A tryptophan on one of the target's helices offers a broad aromatic surface, in a site that also holds phenylalanines, histidines and aspartates. The target is a DUF2513 domain-containing protein from Acinetobacter, possibly a single domain of it, and the binder is a nanobody.

Target sequence: MSDYNNNPAGAKQYVLDQIAQIENYEGPHFAIIDLIQDQVYGAIKAYSALGLFDYFEVDELAAKLSKAHWSATSNIINNNFN

Starting nanobody: ELQLVESGGGLVQAGGSLTVSCAASGFLLFGYWMHWSRQAPGKERELVATISRTGASSYADTVKGRFTISRDNAKNTLYLQMNSLKPEDTAMYYCARPDDENPGSYYWGQGTQVTVSG

This is the structural model for those sequences.
Amino acid sequence: MSDYNNNPAGAKQYVLDQIAQIENYEGPHFAIIDLIQDQVYGAIKAYSALGLFDYFEVDELAAKLSKAHWSATSNIINNNFN
Amino acid sequence: ELQLVESGGGLVQAGGSLTVSCAASGFLLFGYWMHWSRQAPGKERELVATISRTGASSYADTVKGRFTISRDNAKNTLYLQMNSLKPEDTAMYYCARPDDENPGSYYWGQGTQVTVSG
Repeated sequence: MSDYNNNPAGAKQYVLDQIAQIENYEGPHFAIIDLIQDQVYGAIKAYSALGLFDYFEVDELAAKLSKAHWSATSNIINNNFN
Repeated sequence: ELQLVESGGGLVQAGGSLTVSCAASGFLLFGYWMHWSRQAPGKERELVATISRTGASSYADTVKGRFTISRDNAKNTLYLQMNSLKPEDTAMYYCARPDDENPGSYYWGQGTQVTVSG
């Protein structure tokens, strides 16, 4: 069913793939990237609680997620208001 | 009727502080990601700060460490606390929320002018 392995590498790949959806988003809807961001942040926290991510990985992935969301939000503003 | 009304702008000297507010009516702030953007004369509108539904915040590099976005759910009001202001922070400041019912539309306020001299 799932293509992601139940191990740290599989958990990381899942998170990175979801971040890429935000990074590649070209539509006009803040709500879509907000939803993906909130779901991925929840997954990072859940994987951390299960011991699949250490402190450094949580920090790195959360920072990458935040940067992706910021960039996508800025792109929506630029493409639809400027 | 959904409304966002910004206030609290004004003239302040460089190095000073100012807080702008965004009062929301017709919806509850706590259910939404909220944004502050700004537009200086002759420039494009740019994102300044975001706040998630759970209160996590992000900032433009040009304002990190100086600005703080927050909200008060009891007052249904969004805030932007601006410290160590610089002349380049001079702009009209707008709060915004996505329109979930009409994709591609946004609710913006009328803006509040912040002018930093010196």

All structures and effects on binding here are computed rather than measured, and reflect how a structure prediction model judges the interface. Residues are numbered sequentially along each chain, not by an antibody scheme. Every replacement is made in the best nanobody so far, called the parent, and is carried forward only if the variant improves on it.

## Variant 1

What does P98M, in CDR3, do to predicted binding?

Result: Computed binding goes down. Methionine rests against target F30 as proline does, but binder Y106 loses contact with target I76. The longer, more flexible residue may disturb a loop shape that proline supports.

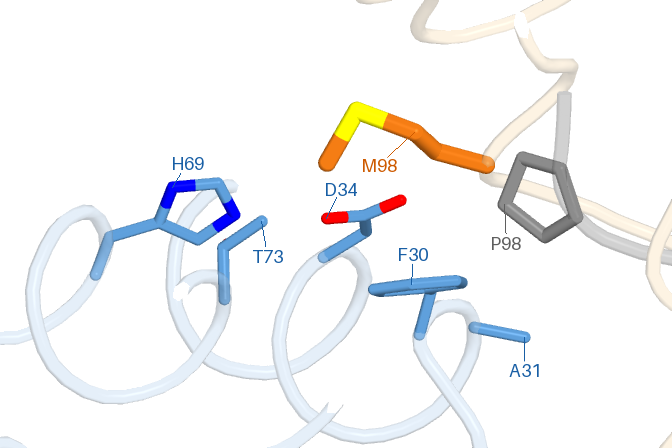
P98M beside target F30, A31 and D34, with the old side chain gray, the new one orange and target residues blue. Throughout, dashed lines are the polar contacts of just the one model drawn; the text goes by what most predictions agree on, which may be fewer bonds.

## Variant 2

How does S58I, in CDR2, fare?

Result: It is predicted to be tolerated, without a gain. Isoleucine gives up serine's hydrogen bond to target S66 but stays against target W70, suggesting that this bond is dispensable.

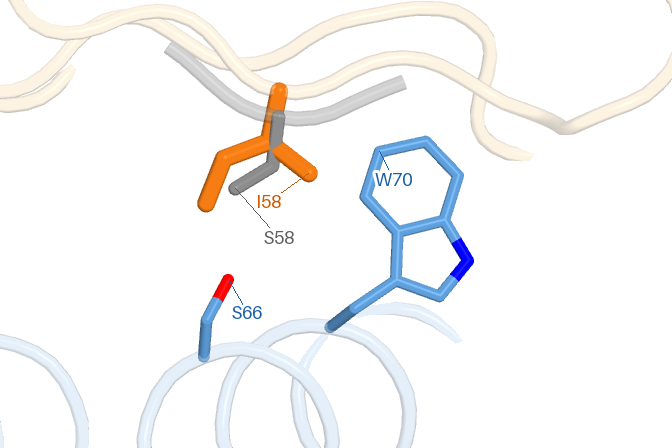
S58I with target S66 and W70.

## Variant 3

Is W33R, in CDR1, expected to help or hurt?

Result: It is expected to hurt badly. The parent's tryptophan lies across target D34, Q37, D38 and H69 and hydrogen-bonds to D38. With arginine, the nanobody cannot be placed reliably. A positive charge near two aspartates apparently cannot substitute for the broad, rigid ring.

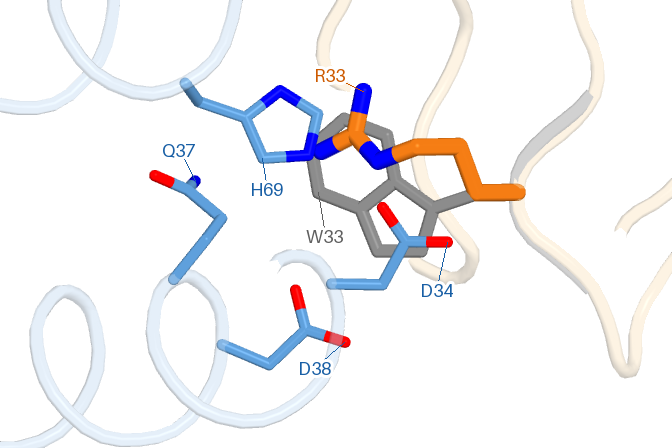
W33R laid onto the parent's pose, with target D34, Q37, D38 and H69.

## Variant 4

What follows from T50V, in CDR2?

Result: The predicted effect is strongly negative. Threonine sits against target W70, whereas the valine variant has no dependable binding arrangement. The two residues are similar in size, so the hydroxyl may matter, although no hydrogen bond to the target explains why.

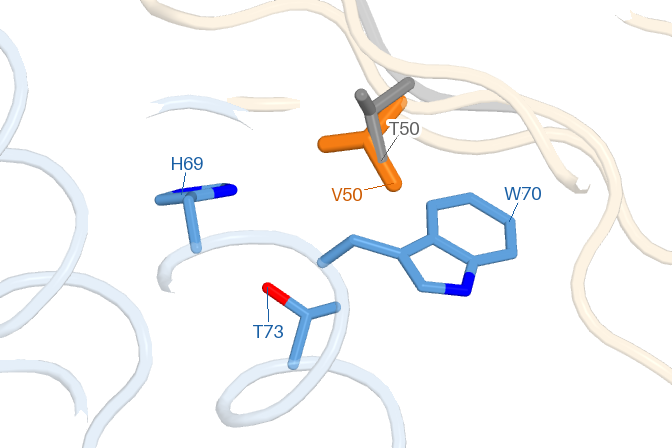
T50V near target H69, W70 and T73.

## Variant 5

How does the calculation judge Y106E, in CDR3?

Result: It is heavily disfavored. Tyrosine touches target F30, I76 and F81 and hydrogen-bonds to the backbone of target P28. Glutamate leaves the docking uncertain, plausibly because a charged group suits this nonpolar patch poorly.

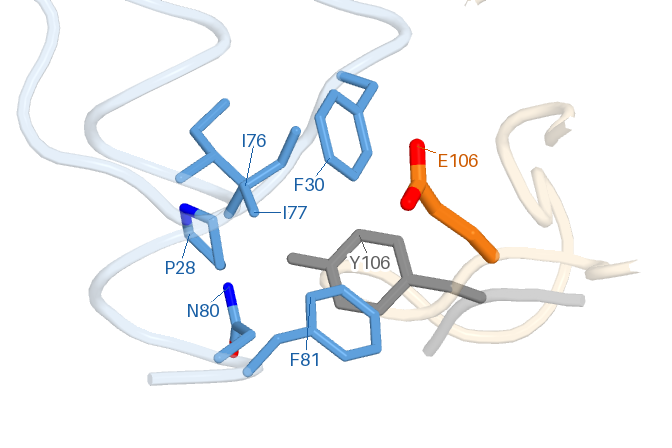
Y106E among target P28, F30, I76 and F81.

## Variant 6

Which way does H35W, in CDR1, move computed binding?

Result: It goes down. Histidine meets target F30, but with tryptophan no convincing complex emerges. The double ring may be too large for the available space.

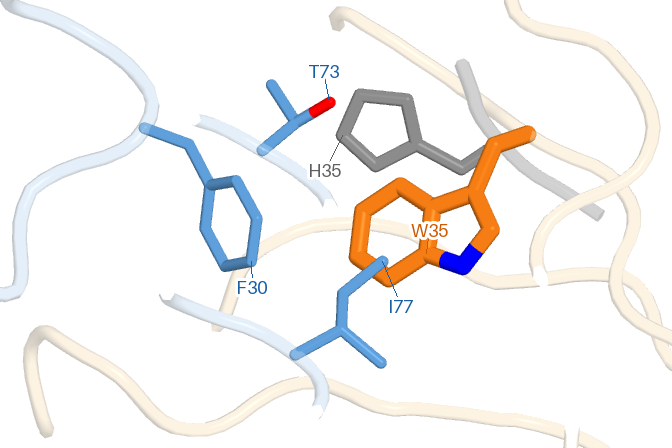
H35W with target F30, T73 and I77.

## Variant 7

What happens when CDR3 receives P103Y+G104Y?

Result: The predicted effect is neutral. Binder Y103 only grazes target H29, which proline lies against, while binder Y104 leans on H29 in place of glycine's backbone hydrogen bond. Binder Y106 also loses target I76. The new packing may offset these losses.

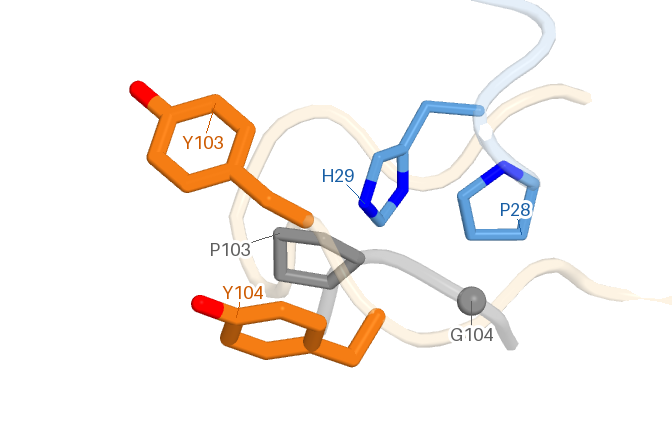
P103Y+G104Y beside target P28 and H29.

## Variant 8

What is the predicted effect of W33S, in CDR1?

Result: It is sharply negative. Serine is probably too short to span target D34, Q37, D38 and H69 as tryptophan does, and the nanobody's placement becomes unreliable. Together with W33R, this points to a need for the large ring.

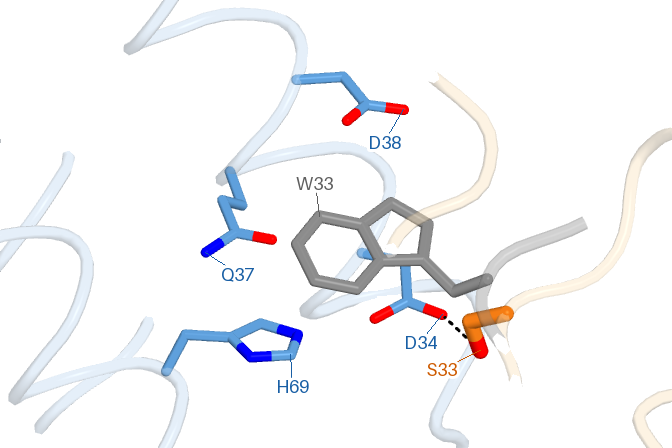
W33S overlaid on the parent's pose, with target D34, Q37, D38 and H69.

## Variant 9

How does S58N+N102D, spanning CDR2 and CDR3, compare with the parent?

Result: Computed binding goes up, and this variant becomes the parent. Like serine, binder N58 hydrogen-bonds to target S66 and touches target W70. Binder position 102 has no lasting target contact before or after. The contacts do not explain the gain, and neither replacement can be credited alone.

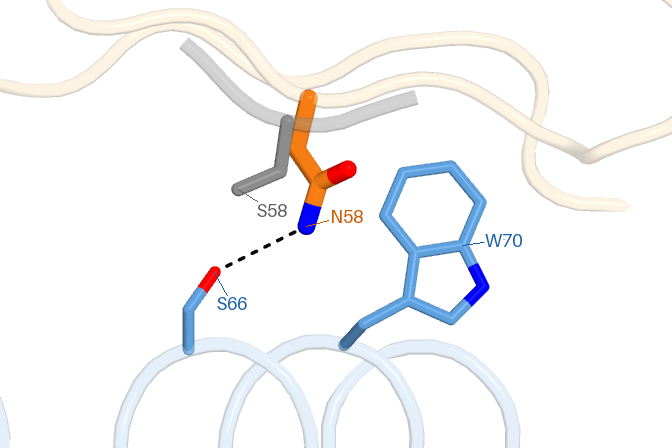
S58N with target S66 and W70.

## Variant 10

Does the calculation favor or disfavor P98F+D99S, in CDR3?

Result: The pair is disfavored. In this parent, proline touches target F30 and A31, and phenylalanine retains only F30. Neither residue at binder position 99 steadily engages the target. Losing proline may be the cost, as with P98M, but D99S could contribute.

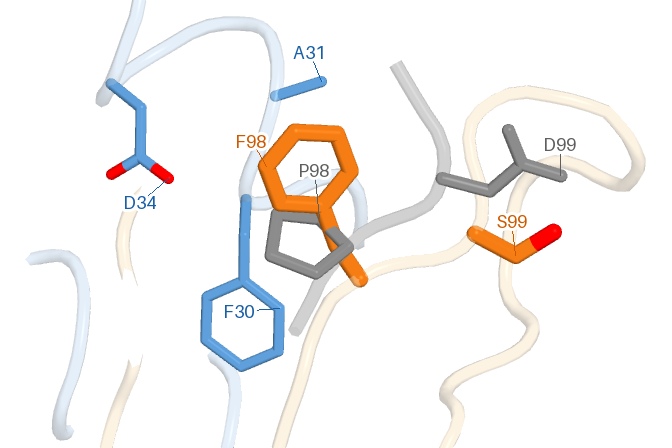
P98F+D99S near target F30, A31 and D34.

## Variant 11

What does Y106S do in CDR3?

Result: It is predicted to be very damaging. Tyrosine contacts target P28, F30, I76 and F81, with a hydrogen bond to the P28 backbone, while the serine variant cannot be docked with confidence. A hydroxyl without the ring's reach and surface seems insufficient.

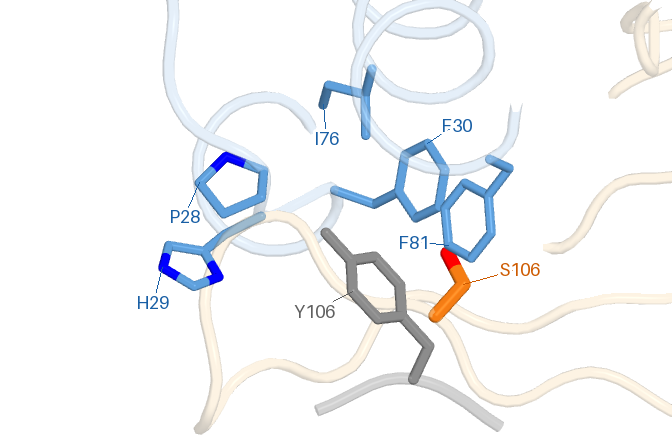
Y106S laid onto the parent's pose, with target P28, F30, I76 and F81.

## Variant 12

How does M34S, in the binder's CDR1, turn out?

Result: It is expected to help and is carried forward. Neither methionine nor serine makes a steady target contact. An indirect effect on the flanking binder residues W33 and H35 is possible, but the contacts offer no explanation.

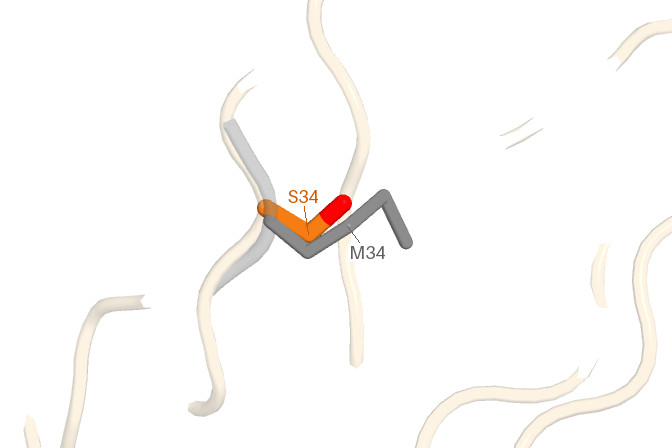
M34S, with no target residue close enough to draw.

## Variant 13

What is expected of Y106F, in CDR3?

Result: Computed binding falls steeply. The parent's tyrosine lies against target P28 and F30 and hydrogen-bonds to the P28 backbone. Phenylalanine lacks only the hydroxyl, yet yields no trustworthy complex. Taken with Y106S and Y106E, this suggests that ring and hydroxyl are needed together.

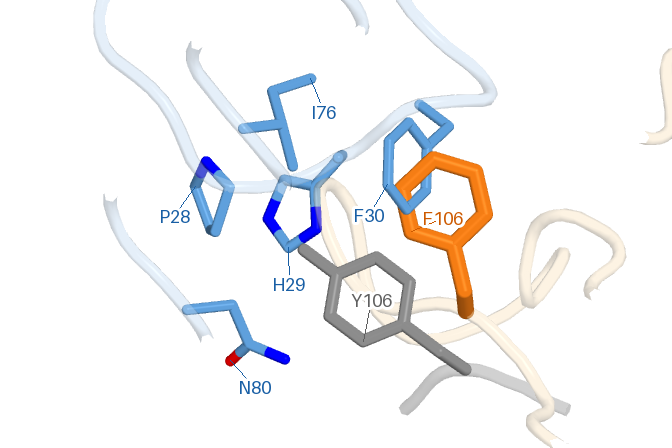
Y106F overlaid on the parent's pose, with target P28, H29, F30, I76 and N80.

## Variant 14

Where does N58L, in CDR2, leave computed binding?

Result: It stays about level, so the parent keeps asparagine. Leucine touches target S66 and W70 without the hydrogen bond to S66, and binder Y106 gains one to target N80. As with S58I, a nonpolar side chain appears acceptable here.

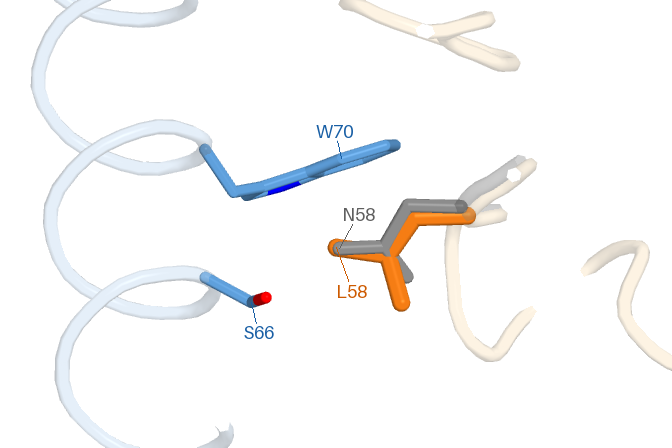
N58L with target S66 and W70.

## Variant 15

What effect does T54D have in CDR2?

Result: It is predicted to be advantageous and joins the parent. Neither residue holds a contact with the target, but neighboring binder R53 now packs against its salt-bridge partner, target D38. The new aspartate may help orient that arginine.

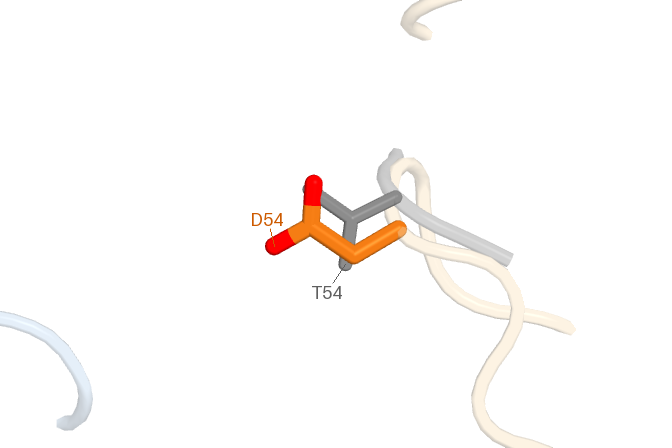
T54D, with no target residue within drawing range.

## Variant 16

How does G31K+S105R, in CDR1 and CDR3, fare?

Result: Computed binding is essentially unchanged. Neither position steadily touches the target, before or after. Elsewhere, binder Y106 regains its hydrogen bond to the target P28 backbone, absent in this parent, while binder W108 loses target F30. These shifts may cancel.

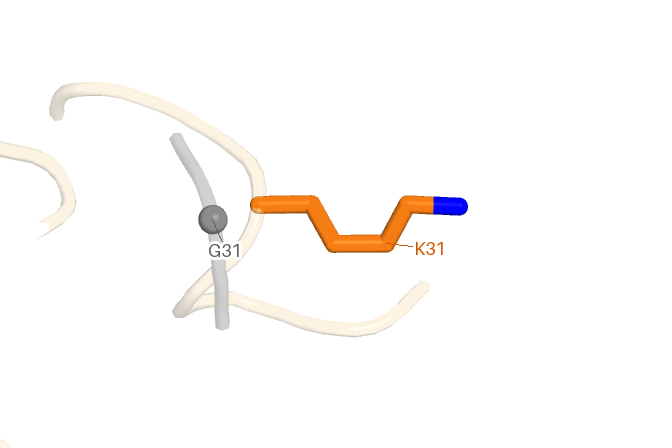
G31K, with no target residue near enough to show.

## Variant 17

What does P98M do in the current parent's CDR3?

Result: The predicted effect is negative. Methionine reaches target H29, F30 and A31, whereas proline meets only F30. Wider contact does not rescue the replacement, which suggests that proline's backbone constraint matters more.

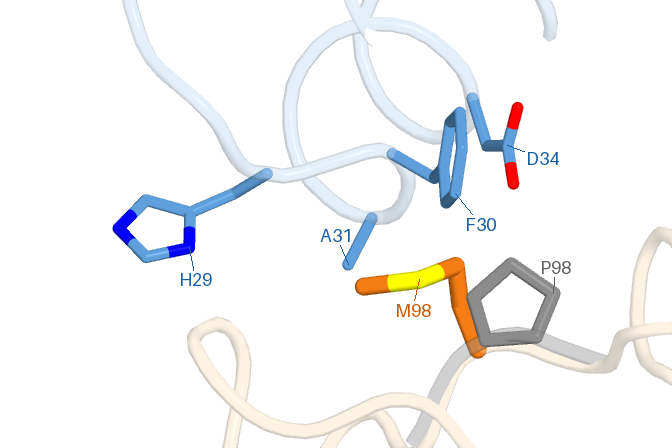
P98M beside target H29, F30, A31 and D34.

## Variant 18

How does the CDR3 replacement G104Y behave alone?

Result: It is predicted to be tolerated, though it is not kept. Glycine's backbone hydrogen bond to target H29 disappears, and tyrosine finds no lasting contact, so that bond seems to contribute little.

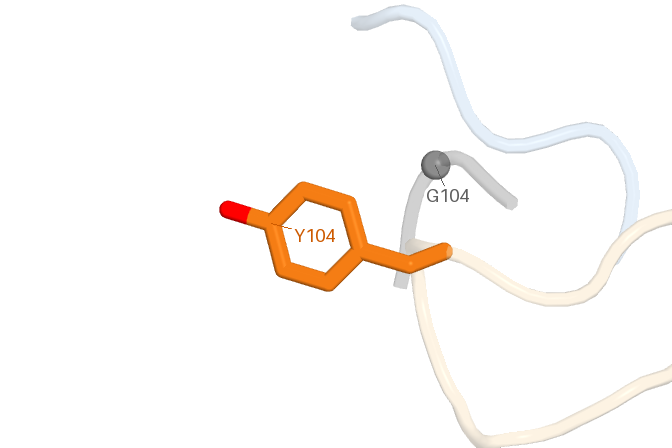
G104Y with the parent laid onto the variant's pose and no target residue close enough to draw.

## Variant 19

What comes of L29F, in the binder's CDR1?

Result: The calculation shows no clear preference, and leucine stays. Neither side chain consistently reaches the target, which may be why this exchange of nonpolar residues matters little.

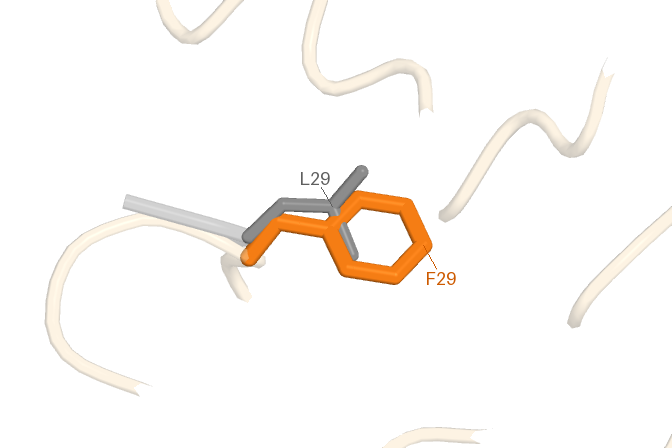
L29F, with no target residue near enough to show.

## The best design and its lessons

The best design carries M34S+T54D+S58N+N102D. The calculation favors it greatly over the start, and its interface is predicted with confidence.

Final nanobody: ELQLVESGGGLVQAGGSLTVSCAASGFLLFGYWSHWSRQAPGKERELVATISRDGASNYADTVKGRFTISRDNAKNTLYLQMNSLKPEDTAMYYCARPDDEDPGSYYWGQGTQVTVSG

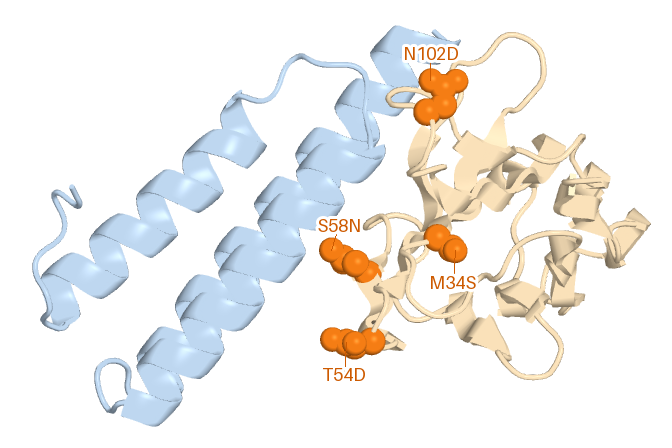
The whole final complex, with the target pale blue, the binder pale orange and side chains that differ from the start as orange spheres.

The predictions favor keeping binder W33 across target D34, Q37, D38 and H69, where binder R53 adds a salt bridge to D38. Around target F30, they favor binder H35, P98 and Y106. That tyrosine appears to need both ring and hydroxyl, although its hydrogen bond comes and goes and is absent from the final model.

Against target W70, the predictions prefer threonine to valine at binder position 50, while position 58 accepts polar or aliphatic side chains. Binder framework residues E44, R45, L47, A60 and W108 together cover target F30, W70, T73, I77, F81 and N82, but replacements there are untested.

The replacements to avoid, by these calculations, are those that remove binder W33 or Y106, strip the hydroxyl from T50, or put bulkier residues at H35 or P98. Binder positions 103 and 104 are more forgiving. The favored design preserves the central contacts and places small polar or acidic residues nearby, mostly at positions with no steady target contact.